# Nanobody design against a DUF736 domain-containing protein from Alphaproteobacteria

Target sequence: MSTIGIFTANADGSFTGDIDTLALKLKKVQIRPVADKASDNHPDYRITCGKANLGAAWLKTSKEGKVYRSVRLDDPSFGRPIDAILIEMDKVETMIWSRSNGSRED

Starting nanobody, numbered sequentially along the chain: QVQLQESGGGLVQAGGSLRLSCAASGSITYFSAMTWYRQAPGKQREWVATMLSSGRANYASSVEGRFTLSRDNAKNTVYLQMNSLKPEDTAVYYCNLHYTGTDYWGQGTQVTVSS

All structures and binding effects described here are computational predictions that have not been tested by experiment.

## 1. Ser54Asp/Gly101Arg

With Ser54Asp/Gly101Arg, the nanobody ranked far lower than the starting design, the initial parent sequence. Ser54 in CDR2 had grazed target Asp44 and Leu59, and Gly101 in CDR3 had grazed target Glu88 and Lys91. Like charges near Asp44 and Lys91 may have been unfavorable, but the variant could not be placed reliably on the target.

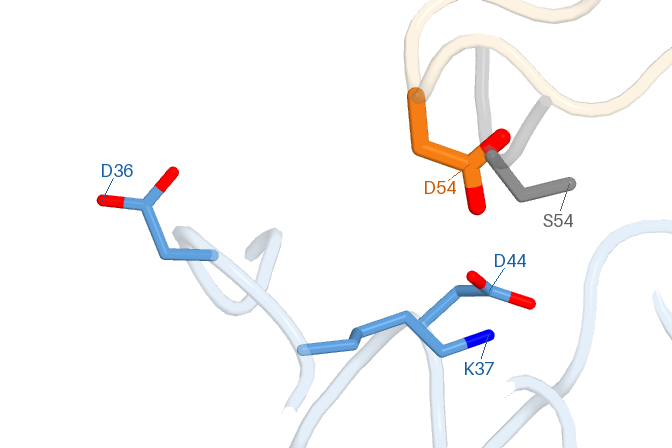
Ser54Asp near target Asp36, Lys37 and Asp44, with the old side chain gray, the new one orange and target residues blue. Each close-up shows one of several predicted models, with close polar atoms joined by dashes; the text goes by what most predictions agree on, which may be fewer bonds.

## 2. Ser32Tyr/His98Tyr

Ser32Tyr/His98Tyr weakened predicted binding. In CDR1, Tyr32 replaced serine's hydrogen bond to target Arg69 with one to the target Gly13 backbone and packed broadly, including against target Phe15 and Tyr45. In CDR3, His98 had bonded to target Glu88, whereas Tyr98 leaned on it and bonded to target Glu93. The added contacts did not explain the decline.

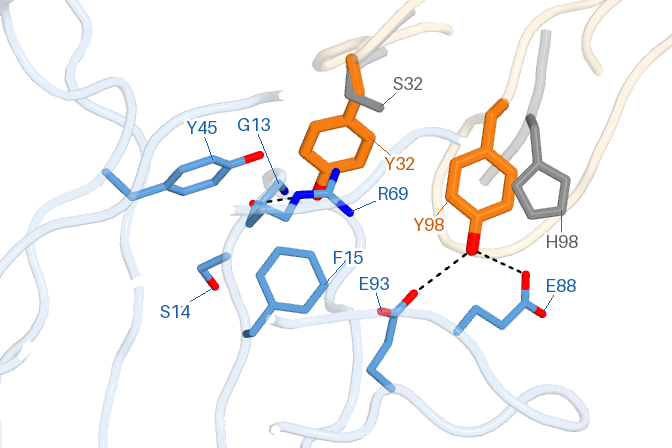
Ser32Tyr/His98Tyr with target Gly13, Phe15, Tyr45, Arg69, Glu88 and Glu93.

## 3. Tyr30Gly/Ser32Thr/Ser54His

Predicted affinity was lower for Tyr30Gly/Ser32Thr/Ser54His. Glycine gave up the packing of Tyr30 against target Asp12 and Gly13 and its hydrogen bond to target Tyr45. Thr32 stayed against target Leu59 but lacked the Arg69 bond. His54 reached target Lys37, apparently too little to offset the CDR1 losses.

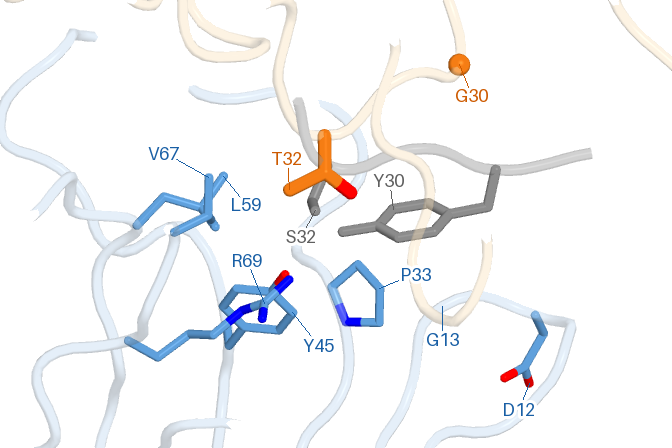
Tyr30Gly/Ser32Thr with target Asp12, Gly13, Tyr45, Leu59 and Arg69.

## 4. Ser53Arg/Gly101Leu

The Ser53Arg/Gly101Leu variant ranked far lower. Ser53 in CDR2 had only brushed target Leu59, and Gly101 lay near target Glu88 and Lys91. Both replacements were much larger and may have crowded the interface, though no dependable complex was available to check this.

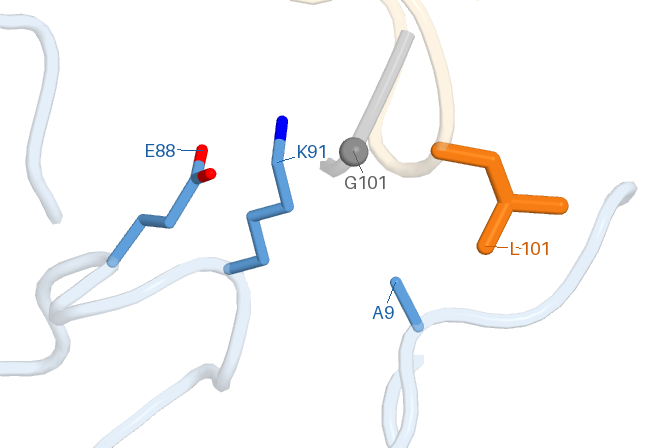
Gly101Leu laid onto the parent's pose, near target Ala9, Glu88 and Lys91.

## 5. His98Tyr/Asp103His

His98Tyr/Asp103His strengthened predicted binding and became the parent sequence. Tyr98 again exchanged histidine's bond to target Glu88 for one to Glu93, packing against both. In CDR3, Asp103 had made no lasting contact, but His103 took over the Glu88 bond. The pair thus engaged both glutamates and removed a negative charge, which may explain the difference from step 2, although Ser32 was also retained here.

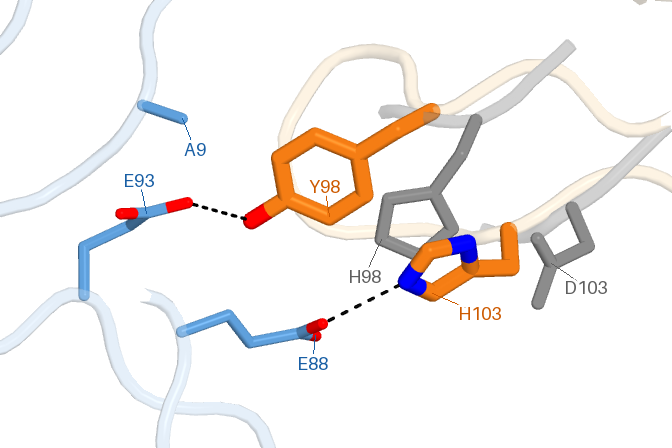
His98Tyr/Asp103His with target Ala9, Glu88 and Glu93.

## 6. Tyr30Phe/Thr50Ser/Thr100Val

Tyr30Phe/Thr50Ser/Thr100Val ranked lower than the new parent. Phe30 preserved the packing against target Asp12, Gly13 and Pro33, and Ser50 in CDR2 lost a faint contact with target Val67. Val100 in CDR3 added target Asn10 to its Ala11 contact, while the binder's Tyr99 left Ala11. These small changes offered no clear cause.

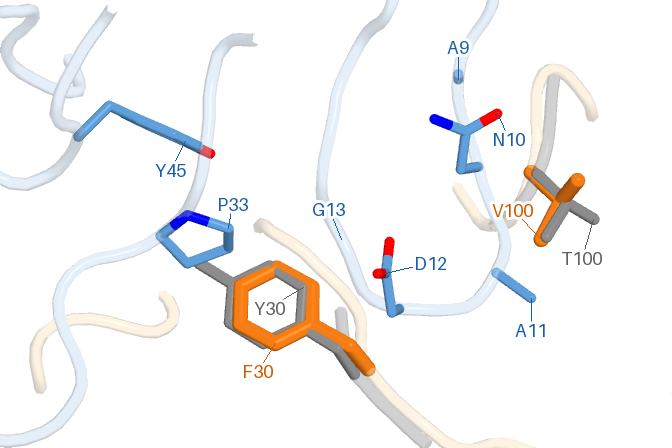
Tyr30Phe/Thr100Val with target Asn10, Ala11, Asp12, Gly13 and Pro33.

## 7. Ser32Ile/Tyr98Gln/His103Ser

Predicted binding was much weaker with Ser32Ile/Tyr98Gln/His103Ser. Ile32 still met target Leu59, but its side chain could not hydrogen-bond to Arg69. Gln98 only skimmed target Val67 and Ser103 made no persistent contact, so the bonds to target Glu93 and Glu88 vanished. These polar losses, along with looser CDR1 packing, probably accounted for the drop.

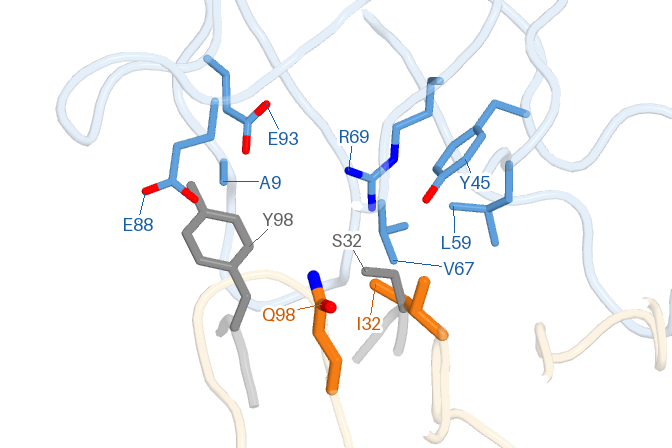
Ser32Ile/Tyr98Gln with target Leu59, Val67, Arg69, Glu88 and Glu93.

## 8. Thr35Leu/Ser54Asp

Thr35Leu/Ser54Asp gave a much lower predicted affinity. Leu35 in CDR1 made only slight new contact with target Gly65 and Val67. Asp54 put a negative charge beside target Asp44, and the binder's Asn58 lost its hydrogen bond to target Thr61. Repulsion would also fit step 1, although Asp54 was never tried alone.

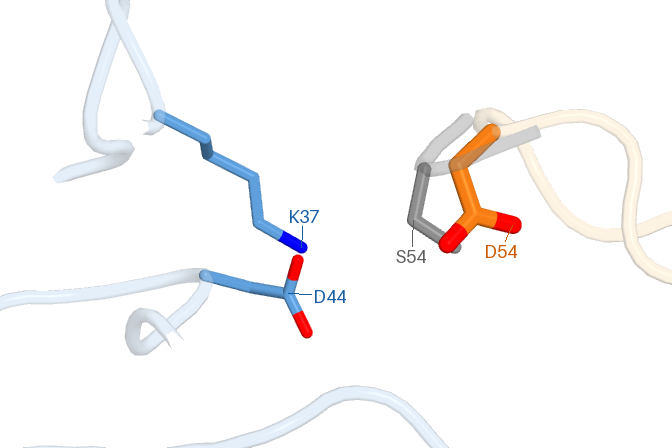
Ser54Asp beside target Lys37 and Asp44.

## 9. Phe31Pro/Ala57Thr/Asn58Lys

The Phe31Pro/Ala57Thr/Asn58Lys variant ranked higher and was carried forward. Phe31 in CDR1 had lacked a stable contact, whereas the compact, rigid Pro31 nestled against target Pro33, Asp44, Tyr45 and Leu59. In CDR2, Lys58 bonded to the backbone of target Thr61, the residue Asn58 had engaged, while position 57 stayed clear of the target.

The pose shifted, moving the binder's Tyr30 from target Asp12 and Gly13 to Val34 and Ala35. The proline packing was a plausible contributor, but no mutation was isolated.

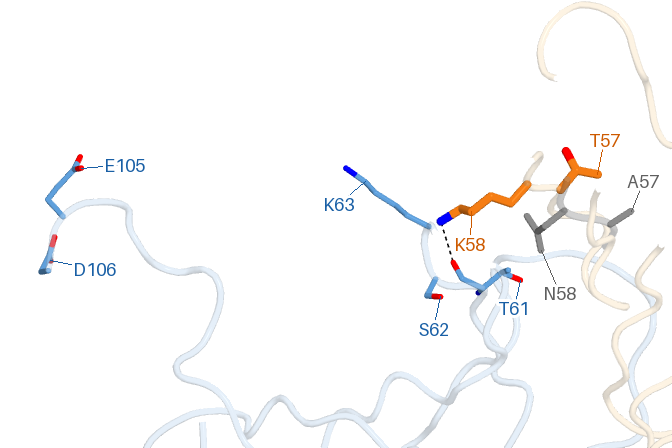
Ala57Thr/Asn58Lys near target Thr61, Ser62 and Lys63.

## 10. Tyr30Gly/Ser32Asn/Ser54Thr

Predicted affinity rose with Tyr30Gly/Ser32Asn/Ser54Thr, which became the parent sequence. Gly30 abandoned target Pro33, Val34 and Ala35, and Asn32 brushed target Leu59 as serine had. Thr54 traded packing on target Asp40 for light contact with Lys37, Asp40 and Asp44.

The gain may have come indirectly, since the binder's Tyr98 and His103 recovered their hydrogen bonds to target Glu93 and Glu88. Unlike in step 3, Pro31 was present, perhaps making the Tyr30 ring dispensable.

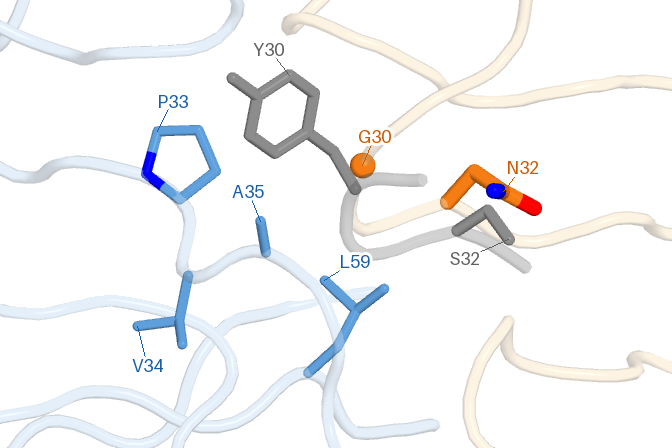
Tyr30Gly/Ser32Asn with target Pro33, Val34, Ala35 and Leu59.

## 11. Arg56Lys/Tyr99Asn/Gly101Thr

Arg56Lys/Tyr99Asn/Gly101Thr left predicted binding about the same, and the parent was kept. Lys56 in CDR2 preserved a positive charge near target Lys60, and neither residue at 99 held a contact. Thr101 packed against target Glu93, and the binder's Thr100 gained a backbone hydrogen bond to target Arg69. These gains seemed to balance the loss of the Tyr98 and His103 bonds to the target glutamates.

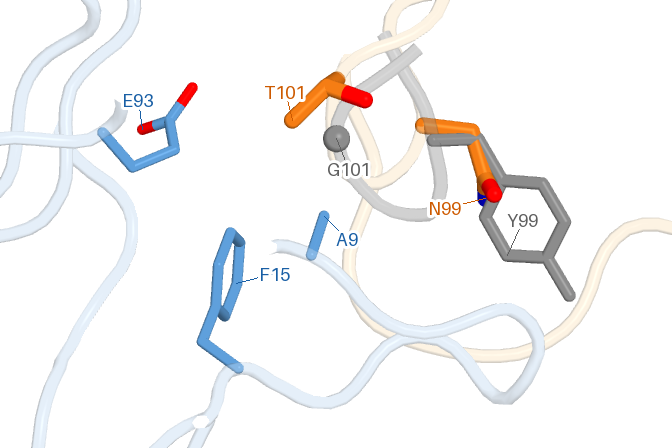
Tyr99Asn/Gly101Thr with target Ala9, Phe15 and Glu93.

## 12. Pro31Ser/Ala33His/Leu52Ile

Pro31Ser/Ala33His/Leu52Ile ranked far lower. In the parent, Pro31 rested on target Pro33, Asp44 and Tyr45, Ala33 in CDR1 on target Val67, and Leu52 in CDR2 on target Leu59 and Lys60. Changing the polarity, size or branching of these nonpolar residues may have spoiled the fit, but the variant's placement was too uncertain to tell.

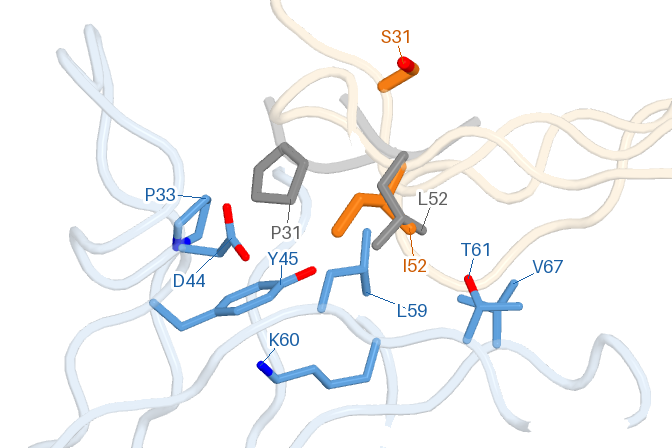
Pro31Ser/Leu52Ile laid onto the parent's pose, with target Pro33, Asp44, Tyr45, Leu59 and Lys60.

## 13. Thr35Ser/Ser53Asp

Predicted binding was weaker for Thr35Ser/Ser53Asp. Ser35 lost threonine's slight contact with target Val67. Where Ser53 had grazed target Leu59, Asp53 formed a salt bridge with target Lys37 but also approached Asp44. Repulsion may have outweighed the new ion pair.

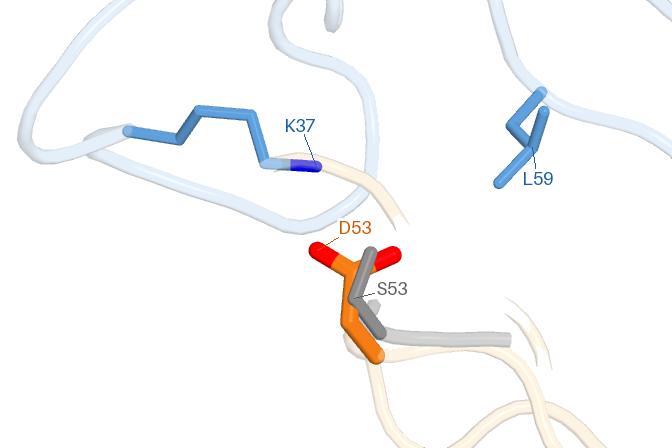
Ser53Asp with target Lys37 and Leu59.

## 14. Arg56Lys/Thr102Gly

Arg56Lys/Thr102Gly ranked about level with the parent, which was retained. Lysine, like arginine, left a positive charge close to target Lys60, and CDR3 position 102 had no lasting contact before or after. As in step 11, the two basic residues appeared interchangeable at 56.

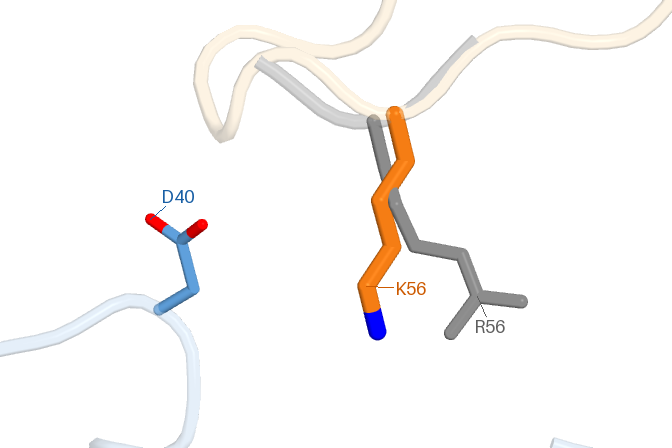
Arg56Lys with target Asp40.

## 15. Asn32Gly/Tyr98Trp/Gly101Pro

Predicted affinity fell sharply with Asn32Gly/Tyr98Trp/Gly101Pro. Gly32 still brushed target Leu59, and Pro101 gained packing on target Asn10 and Ala11. Trp98 kept contact with target Val67 but lost tyrosine's hydrogen bonds to Arg69 and Glu93, and the binder's His103 released target Glu88. A new bond from the binder's Thr100 to Arg69 apparently could not compensate.

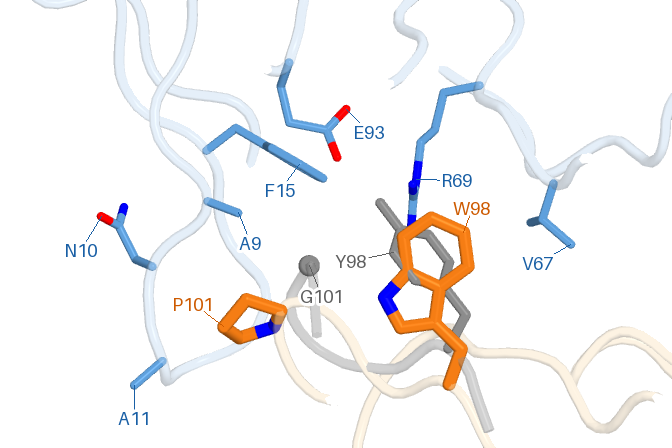
Tyr98Trp/Gly101Pro with target Asn10, Ala11, Val67, Arg69 and Glu93.

## 16. Lys58Phe/Tyr98Phe/Thr100Trp

The Lys58Phe/Tyr98Phe/Thr100Trp variant ranked much lower. Phenylalanine side chains could not supply the hydrogen bonds of Lys58 to target Thr61 or of Tyr98 to target Arg69 and Glu93. Tryptophan may also have been too bulky where Thr100 met target Gly13. No trustworthy pose emerged to separate these possibilities.

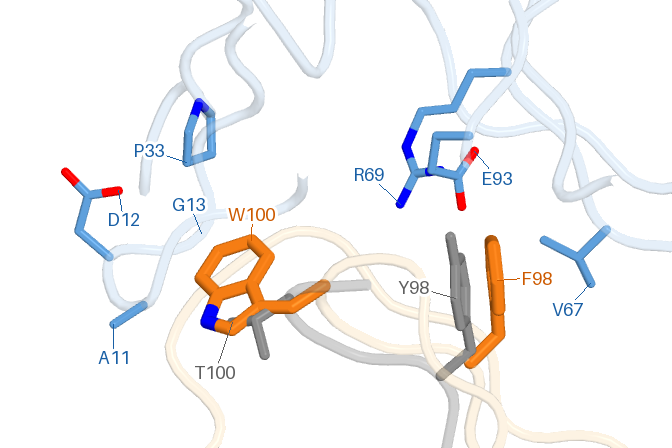
Tyr98Phe/Thr100Trp with target Gly13, Val67, Arg69 and Glu93.

## 17. Pro31Val/Asn32Gly/Lys58Arg

Pro31Val/Asn32Gly/Lys58Arg greatly weakened predicted binding. The nanobody shifted, leaving Val31 and Gly32 only skimming the target around Ala11, without the packing Pro31 had provided. Arg58 left target Thr61 for a salt bridge with Asp44 and bonds to the Asp40 and His42 backbones. The binder's Ala33 lost target Val67, and its framework Trp47 lost target Glu64. The new polar contacts seemed a poor substitute for the earlier fit.

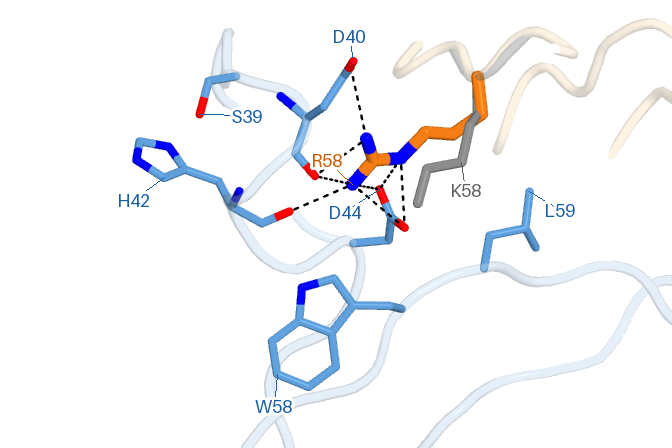
Lys58Arg with the parent laid onto the new pose, near target Asp40, His42, Asp44 and Leu59.

## 18. Pro31Glu/Arg56Gln/Thr100Leu

Pro31Glu/Arg56Gln/Thr100Leu ranked far lower. Glu31 introduced an acid where proline had packed against target Asp44 and Tyr45, and Leu100 added bulk at the position facing target Gly13. Gln56 removed the like charge near target Lys60, but any benefit was hidden. With no reliable pose, the cause remained uncertain.

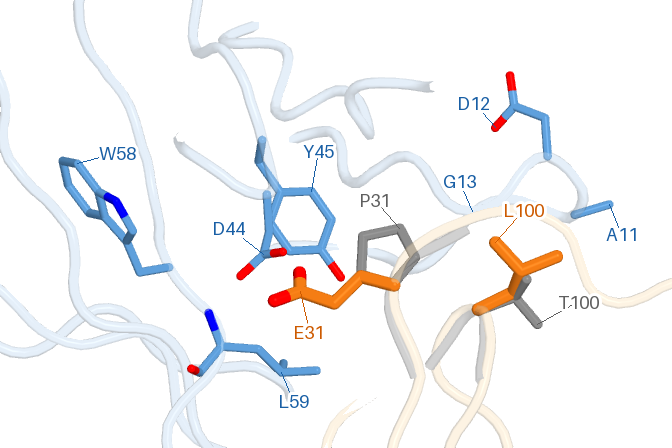
Pro31Glu/Thr100Leu laid onto the parent's pose, with target Gly13, Asp44, Tyr45 and Leu59.

## Final design

The best design came from step 10 and ranked far higher than the start, with a confidently modeled interface. It carried Tyr30Gly/Phe31Pro/Ser32Asn/Ser54Thr/Ala57Thr/Asn58Lys/His98Tyr/Asp103His.

Final sequence: QVQLQESGGGLVQAGGSLRLSCAASGSITGPNAMTWYRQAPGKQREWVATMLSTGRTKYASSVEGRFTLSRDNAKNTVYLQMNSLKPEDTAVYYCNLYYTGTHYWGQGTQVTVSS

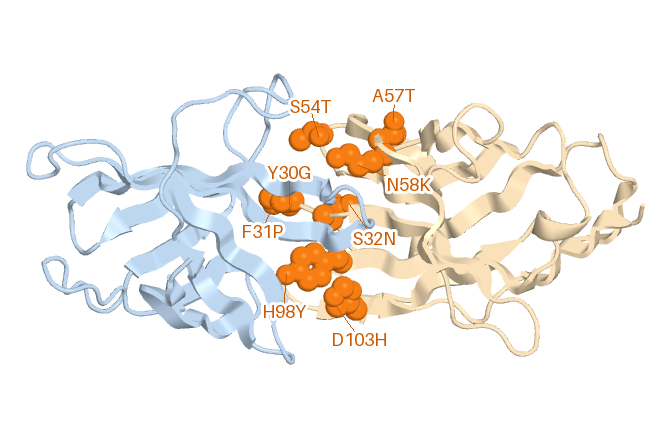
The final complex, with the target pale blue, the binder pale orange and side chains that differ from the start as orange spheres.

## What the predictions favor

The predictions favored compact nonpolar packing supported by well-placed hydrogen bonds, though mutations were always tested in groups. The packing came from binder Pro31 against target Pro33, Asp44 and Tyr45, a small Ala33 against target Val67, and Leu52 against target Leu59 and Lys60. Binder Trp47 covered target Glu64 and Gly65, while the modest side chains of Thr50 and Thr100 met target Thr61 and Gly13, respectively.

The preferred polar partners were binder Lys58 for the target Thr61 backbone, His103 for target Glu88, and Tyr98, whose ring lay on target Val67 while its hydroxyl reached Arg69 and Glu93. Binder positions 56, 99 and 102 tolerated the changes in steps 11 and 14, and position 30 needed no side chain in the design with Pro31.

The models argued against acids at binder positions 31, 53 and 54 near target Asp44, large residues at 100 or 101, and replacing Pro31 or Tyr98. Extra contacts or a new salt bridge did not by themselves signal stronger predicted binding.